A nanobody against a fibronectin type-III domain

The target, a fibronectin type-III domain-containing protein from Aculeata, poses a problem of mixed chemistry. Its strands expose aromatic and aliphatic side chains among charged ones, and the adjoining loops add several glutamates and an arginine. A binder must cover the nonpolar surface without leaving the neighbouring charges cut off from water and unpaired.

The target sequence is: MGGGGSVQMPTGKPIITSAHNTSATSIYLAWKAPSPDTIHGEFLGYRIGYKPRDKPHMEEKEVYIRNPAIDNHTIRNLQTYTQYLVSLQVFNPEGHGPATTISVMTDEGEVVPFNHPIPGIRPLT

The starting nanobody is: QLQLVESGGGLVQAGGSMRLSCAASRNINLPDMGWHRQAPGKQRELVAKIFLEYTTYADSVKGRFTISRDNTKNTVYLQMNSLKVEDTAVYYCAADEGATGQMYWGQGTQVTVSS

Folding the sequences together gives this model.
């Protein structure tokens, strides 16, 4: 959906430089902005969309980062041991650019052998 | 399934006014909604869109048409003033899903401006 005149939606994609879980319920993303000449308007920031991969019909949850200087974000409150489809795109006042989409899995926290205690975790039997 | 339902079209005299409404069938966040139109024998063209709090208008309607949104109802409006015969078209509500670029369209509502 493009506007009339000289302003249009961005045409560039961010480049994801890091994507991994940071806990059993969180995922860290880092990225680089696309070339400034692909923004085609005022660079407002980023949209992150995410949903469980095994629920493709589910609508994405979204986060708007209204600061183009931000180049990383941690998505929190995720289900454990779940693969997520994550999309990242820039936006200007006309709308979103194309998305970069990746798959990232949350994991369980470290599981310690039952005879190797960690504070707050009891060994098995 | 997302459905967009337009209302408010009809017949109006040149110089008159008309207001179109479009409601999404689900109460979900649709940051990018707008109106397109297609006159007989012409390609569908953007008329107005609202993305978040930003509005965009086709040059042919600037100053005459106003797009607005009720965020509590996922409803977008098009107020059309100073209508001209050239505004005669089927008006379609549209929404953009964002990440995929998937466009959703309503069935259209006829606007006819008579001289």
């Amino acid at each position: 959906m493009g506007g009339g005149g000289s302003v249009q939606m961005p045409t560039g994609k961010p480049i994801i430089t890091s994507a991994h879980n940071t806990s059993a319920t969180s995922i860290y993303l880092a990225w680089k902005a696309p070339s400034p000449d692909t923004i085609h308007g005022e660079f407002l920031g980023y949209r992150i969309g995410y949903k469980p991969r095994d629920k493709p019909h589910m609508e994405e949850k979204e986060v708007y980062i209204r600061n183009p200087a931000i180049d990383n974000h941690t998505i929190r409150n995720l289900q454990t041991y779940t693969q997520y489809l994550v999309s990242l795109q820039v936006f200007n006042p006309e709308g979103h650019g194309p998305a970069t989409t990746i798959s990232v899995m949350t994991d369980e926290g470290e599981v310690v052998p039952f005879n190797h205690p960690i504070p707050g975790i009891r060994p098995l039997t | 399934q997302l459905q967009l339902v337009e209302s408010g079209g009809g017949l109006v005299q040149a110089g008159g006014s008309m207001r179109l409404s479009c409601a999404a069938s689900r109460n979900i966040n649709l940051p990018d909604m707008g109106w397109h139109r297609q006159a007989p024998g012409k390609q569908r063209e953007l008329v107005a869109k609202i993305f978040l709090e930003y509005t965009t208008y086709a040059d042919s309607v600037k100053g005459r048409f106003t797009i607005s949104r009720d965020n509590t109802k996922n409803t977008v409006y098009l107020q059309m003033n100073s209508l001209k015969v050239e505004d005669t078209a089927v008006y379609y509500c549209a929404a953009d899903e964002g990440a995929t670029g998937q466009m959703y369209w309503g069935q259209g509502t006829q606007v006819t401006v008579s001289s």

All structures and binding outcomes here are computed predictions, and none is measured in an experiment. Each variant carries one mutation in the binder and is compared with the running best, which at first is the starting nanobody.

G98S, in CDR3, is predicted to improve binding. The glycine only grazes target Q89 and H96, whereas serine rests against target R47 and H96 and makes a backbone hydrogen bond to Q89. A small side chain may fill a gap and steady the loop. The mutation is carried forward.

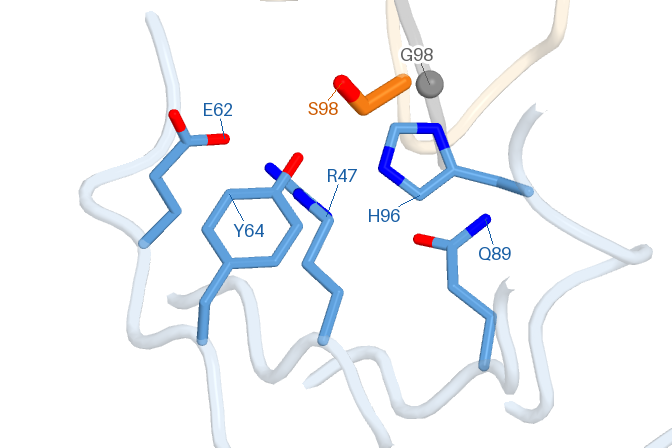
G98S is shown near target R47, Q89 and H96, with the old side chain gray, the new one orange and target residues blue. Only one of the repeated predictions is pictured each time, with dashes for its possible hydrogen bonds; some don't hold up in repeat predictions, and the text doesn't count them.

S98Q makes the modelled interaction much weaker. Serine fits against target R47, Q89 and H96, but with glutamine the binder has no reliable placement. The longer side chain probably needs more room than is available.

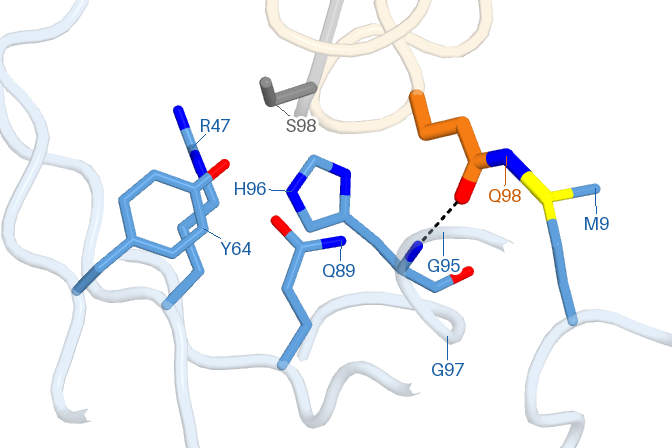
S98Q is shown with target R47, Y64, Q89 and H96.

E53Q, in CDR2, gives a far poorer predicted binder. The glutamate forms a salt bridge with target R66, and the variant's binding geometry is uncertain. Because glutamine keeps nearly the same shape, the missing negative charge is the likely cause.

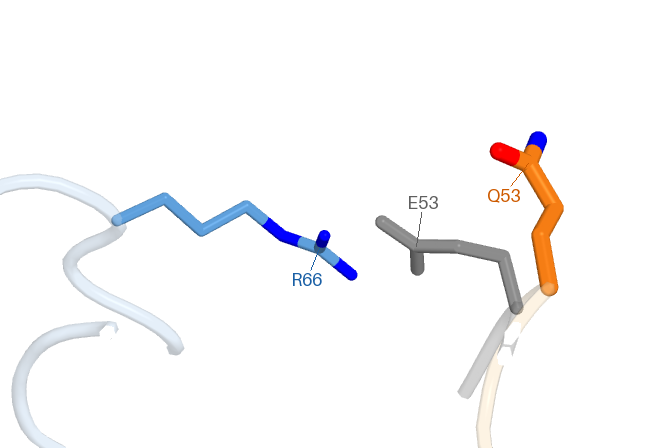
E53Q is laid onto the earlier pose beside target R66.

L52F, also in CDR2, is predicted to impair binding. Leucine lies against target Y64 and F91, and phenylalanine keeps these partners while reaching R66. Elsewhere, however, binder I28 loses its packing with target E59, and binder S98 its hydrogen bond to target Q89. The ring may gain local contact by shifting the rest of the binder.

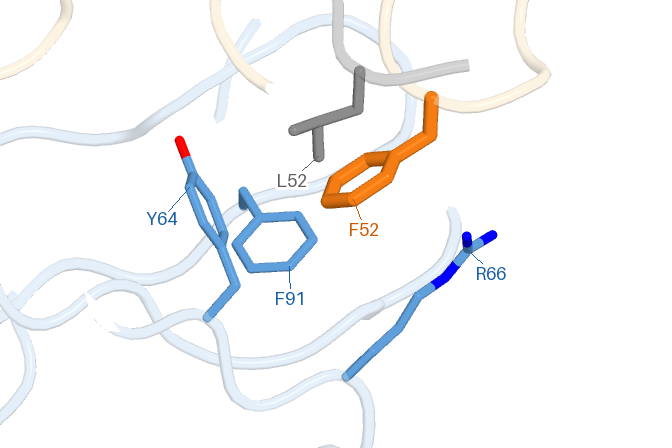
L52F is shown with target Y64, R66 and F91.

With P31Y, in CDR1, the nanobody is predicted to bind far worse. Proline makes only glancing contact with target E62, Y64 and H96, yet the tyrosine variant settles into no convincing complex. Crowding or the loss of proline's backbone restraint could be responsible.

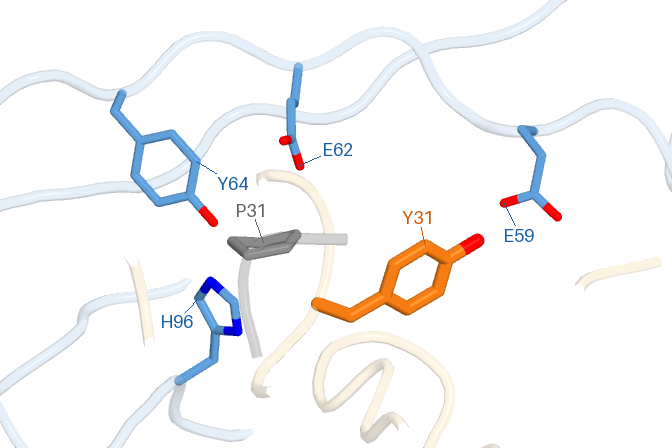
P31Y is overlaid on the earlier pose near target E62, Y64 and H96.

S98T is predicted to impair binding severely. Serine's contacts with target R47, Q89 and H96 give way to an ill-defined arrangement. Threonine adds just a methyl group, which suggests that this position has little tolerance for branching next to the backbone.

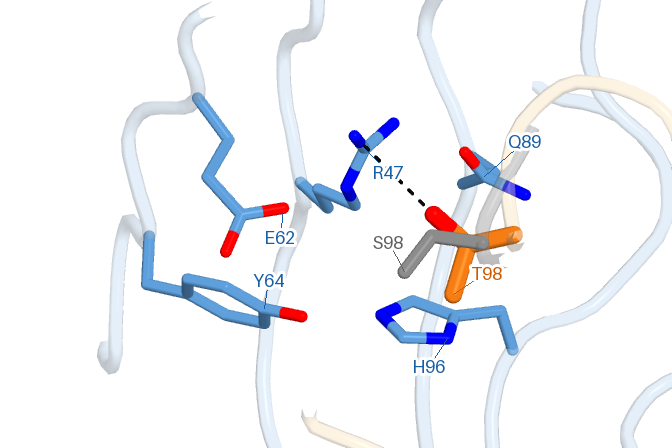
S98T is shown among target R47, Q89 and H96.

The CDR1 mutation N29R yields a much poorer predicted binder. In the running best, asparagine only brushes target E62. Arginine might seem a natural partner for that glutamate, but the variant cannot be placed with confidence. So light an original contact does not explain so large a loss.

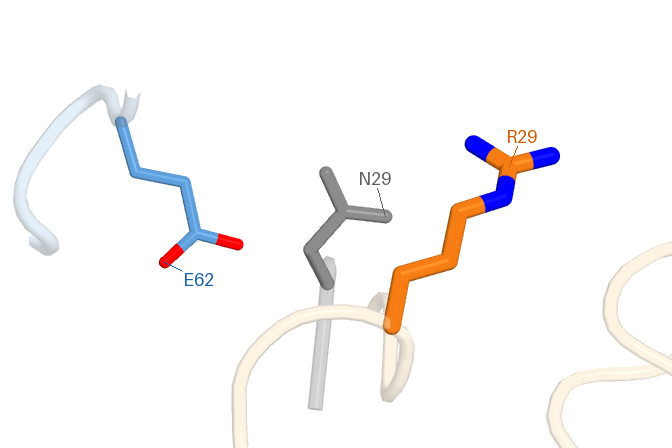
N29R is laid onto the earlier pose next to target E62.

With F51L, in CDR2, the modelled interaction gets far weaker. Phenylalanine lies across target F91 and the loop from P93 to H96, while leucine supports no dependable binding mode. Hydrophobicity alone appears insufficient where a broad, flat ring can cover both strand and loop.

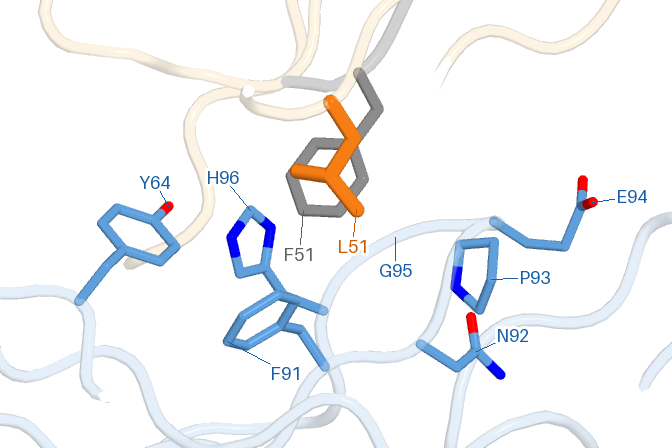
F51L is shown against target F91 through H96.

K49T, in CDR2, is predicted to bind much worse. Lysine donates a hydrogen bond to the backbone of target E94, and its replacement leaves the docking uncertain. Threonine can also donate such a bond, but is probably too short to reach.

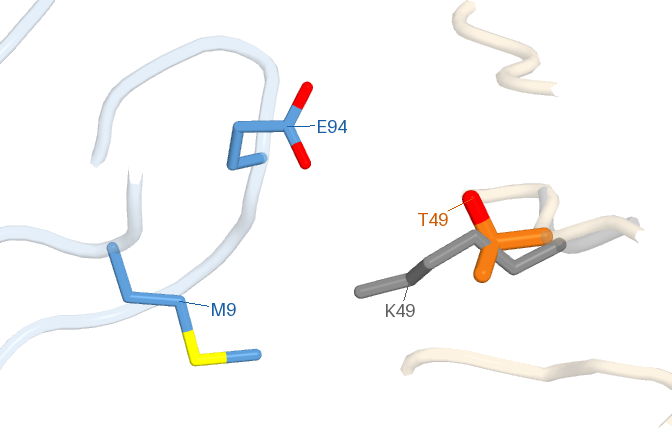
K49T is overlaid on the earlier pose with target M9 and E94.

Y54R, further along CDR2, is a far poorer predicted binder. Tyrosine sits against target L44 and P93, and no trustworthy arrangement emerges with arginine. This nonpolar patch presumably suits an aromatic ring better than a flexible, charged side chain.

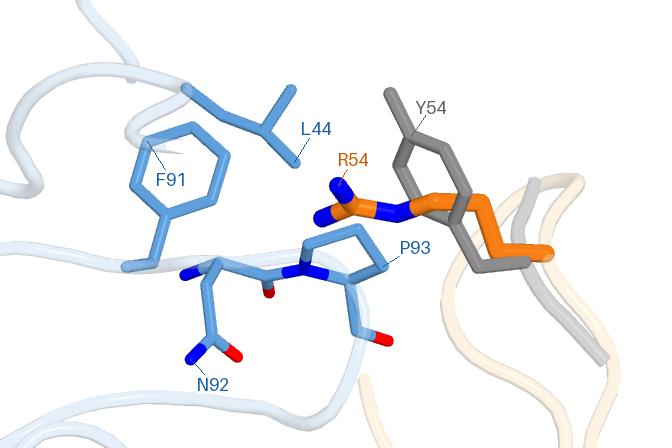
Y54R is laid onto the earlier pose near target L44 and P93.

T56R, in CDR2, makes the modelled interaction much stronger. Threonine scarcely reaches target E94, whereas arginine forms a salt bridge with it and leans on target V7. Binder K49 also gains packing and a salt bridge with E94. Length and positive charge seem to help together, enclosing the glutamate between basic side chains. This variant becomes the running best.

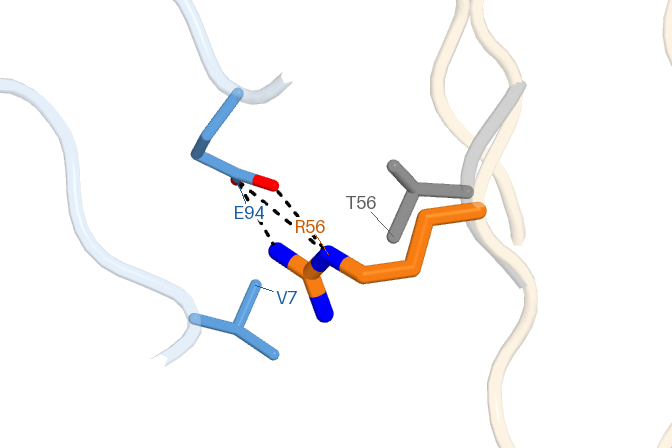
T56R is shown with target V7 and E94.

K49I is predicted to impair binding greatly. Lysine now engages target E94 through packing, a salt bridge and a hydrogen bond to its backbone, and with isoleucine the complex is poorly defined. As with threonine, the likely deficit is an amino group on a long tether.

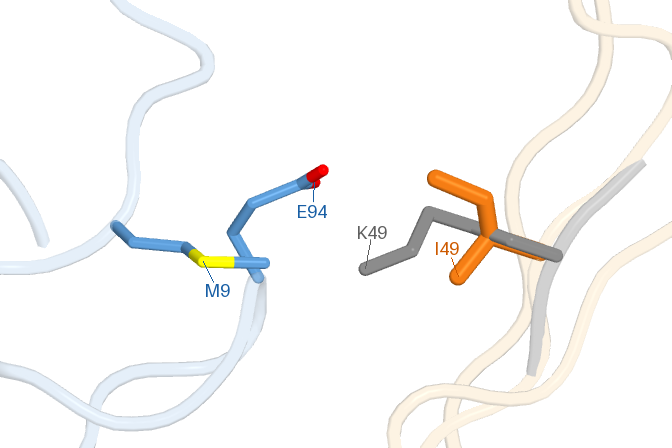
K49I is overlaid on the earlier pose beside target M9 and E94.

A99K, in the binder's CDR3, is predicted to bind worse. Alanine lightly touches target R47, E60, S87, Q89 and the target's own A99. Lysine forms a salt bridge with E60 and packs against S87, so the contacts do not account for the decline. The ion pair may fail to repay the cost of ordering and partly desolvating the lysine.

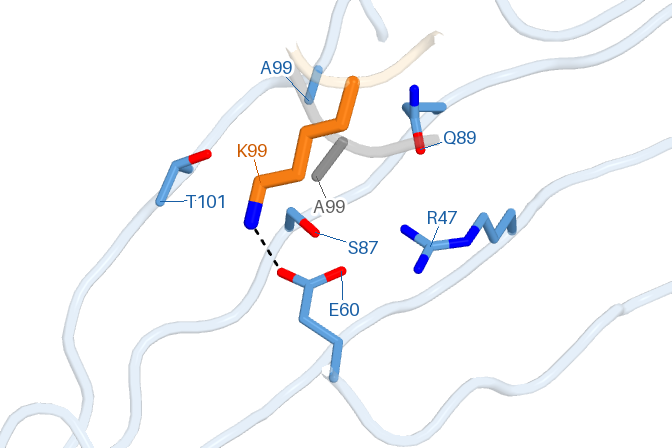
A99K is shown with target R47, E60, S87 and Q89.

S98A leaves predicted binding about the same. Alanine keeps the packing against target R47 and the backbone hydrogen bond to target Q89, and also meets H96. The hydroxyl thus appears dispensable, and small size seems to be what separates these residues from threonine and glutamine. The running best keeps serine.

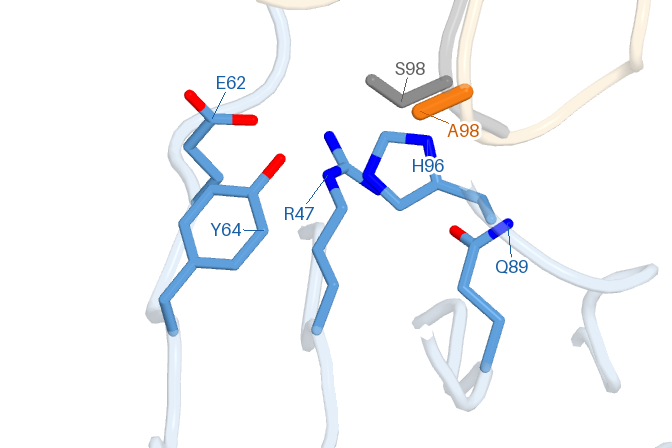
S98A is shown near target R47, Q89 and H96.

F51G gives a much weaker modelled interaction. The ring that covers target F91 and P93 to H96 is removed entirely, and the binder finds no clear position. Together with the leucine variant, this points to a need for the full aromatic surface.

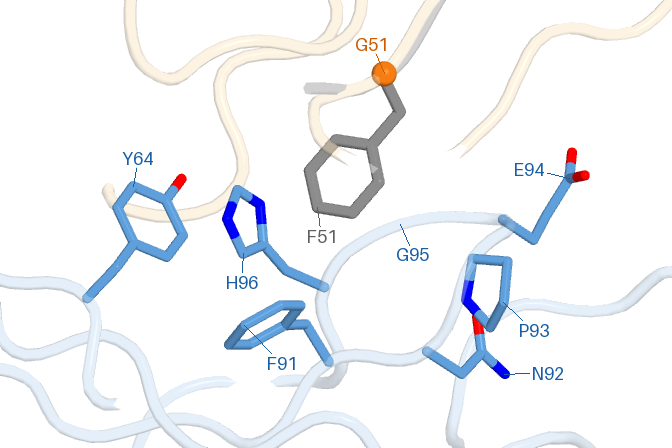
F51G is shown beside target Y64 and F91 through H96.

D96I, in CDR3, produces a better predicted binder. Aspartate has only marginal contact with target M9, and isoleucine has no persistent target partner, so direct contacts leave the gain unexplained. Removing a negative charge near an acidic surface might help, as might a change in the loop's own packing. The mutation joins the running best.

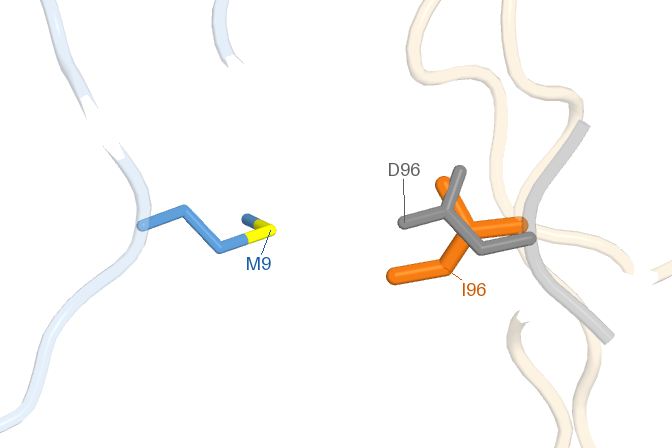
D96I is shown with target M9.

With I28V, in CDR1, the modelled interaction is essentially unchanged. Both side chains rest against target E59, suggesting that isoleucine's extra carbon contributes little. Isoleucine is retained.

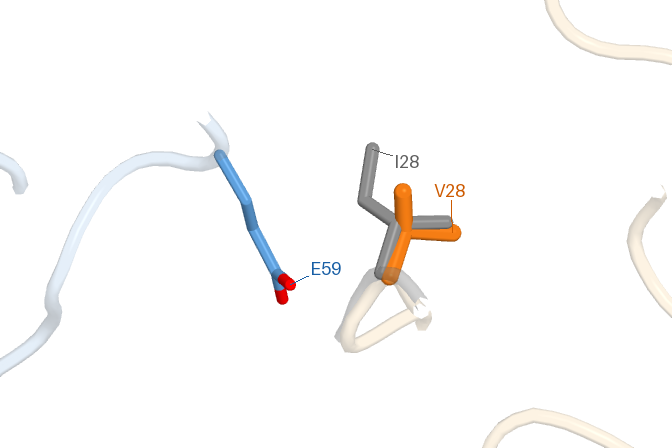
I28V is shown next to target E59.

P31L is predicted to bind far worse. Proline skims target Y64 and H96, while leucine makes no lasting contact with the target, although binder R26 gains packing against target E59. These small changes hardly explain the loss. Since tyrosine also fares badly here, proline may serve mainly to shape CDR1.

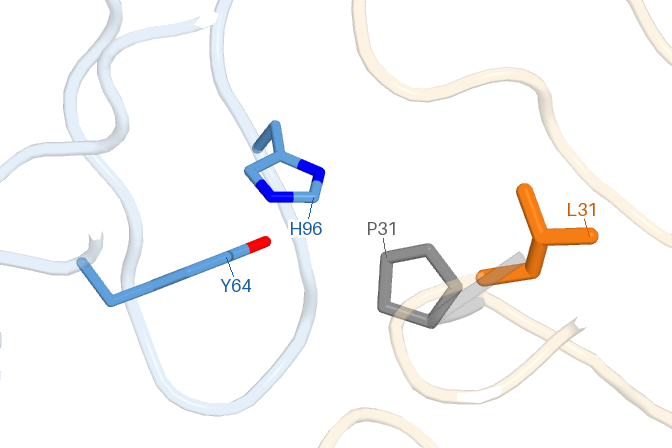
P31L is shown with target Y64 and H96.

The best design of the series is G98S+T56R+D96I, which is predicted to bind far better than the starting nanobody and has a confidently modelled interface.

Its sequence is: QLQLVESGGGLVQAGGSMRLSCAASRNINLPDMGWHRQAPGKQRELVAKIFLEYTRYADSVKGRFTISRDNTKNTVYLQMNSLKVEDTAVYYCAAIESATGQMYWGQGTQVTVSS

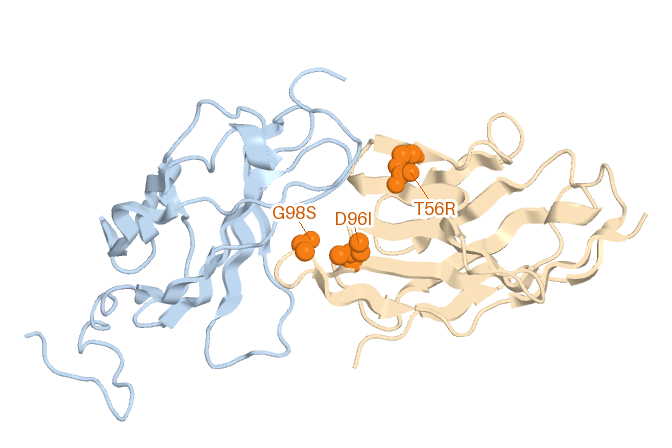
The whole final complex is shown with the target pale blue, the binder pale orange and the side chains that differ from the start as orange spheres.

For this target, the predictions favor an interface carried chiefly by CDR2. Its nonpolar part uses an aromatic ring at binder position 51 over target F91 and the following loop, leucine at 52 against target Y64 and F91, and tyrosine at 54 on target L44 and P93. Its charged part pairs an acid at binder position 53 with target R66, and long basic side chains at 49 and 56 with target E94.

Elsewhere in the binder, the predictions favor serine or alanine at 98, with a backbone hydrogen bond to target Q89. They prefer proline at 31, asparagine at 29, alanine at 99 and isoleucine over aspartate at 96, and accept either isoleucine or valine at 28. They argue against shrinking F51, neutralizing K49 or E53, placing a charge at 54, or adding bulk at 31, 52 or 98. They also disfavor the basic residues tried at 29 and 99, where a nearby target glutamate is not enough to make a positive charge useful.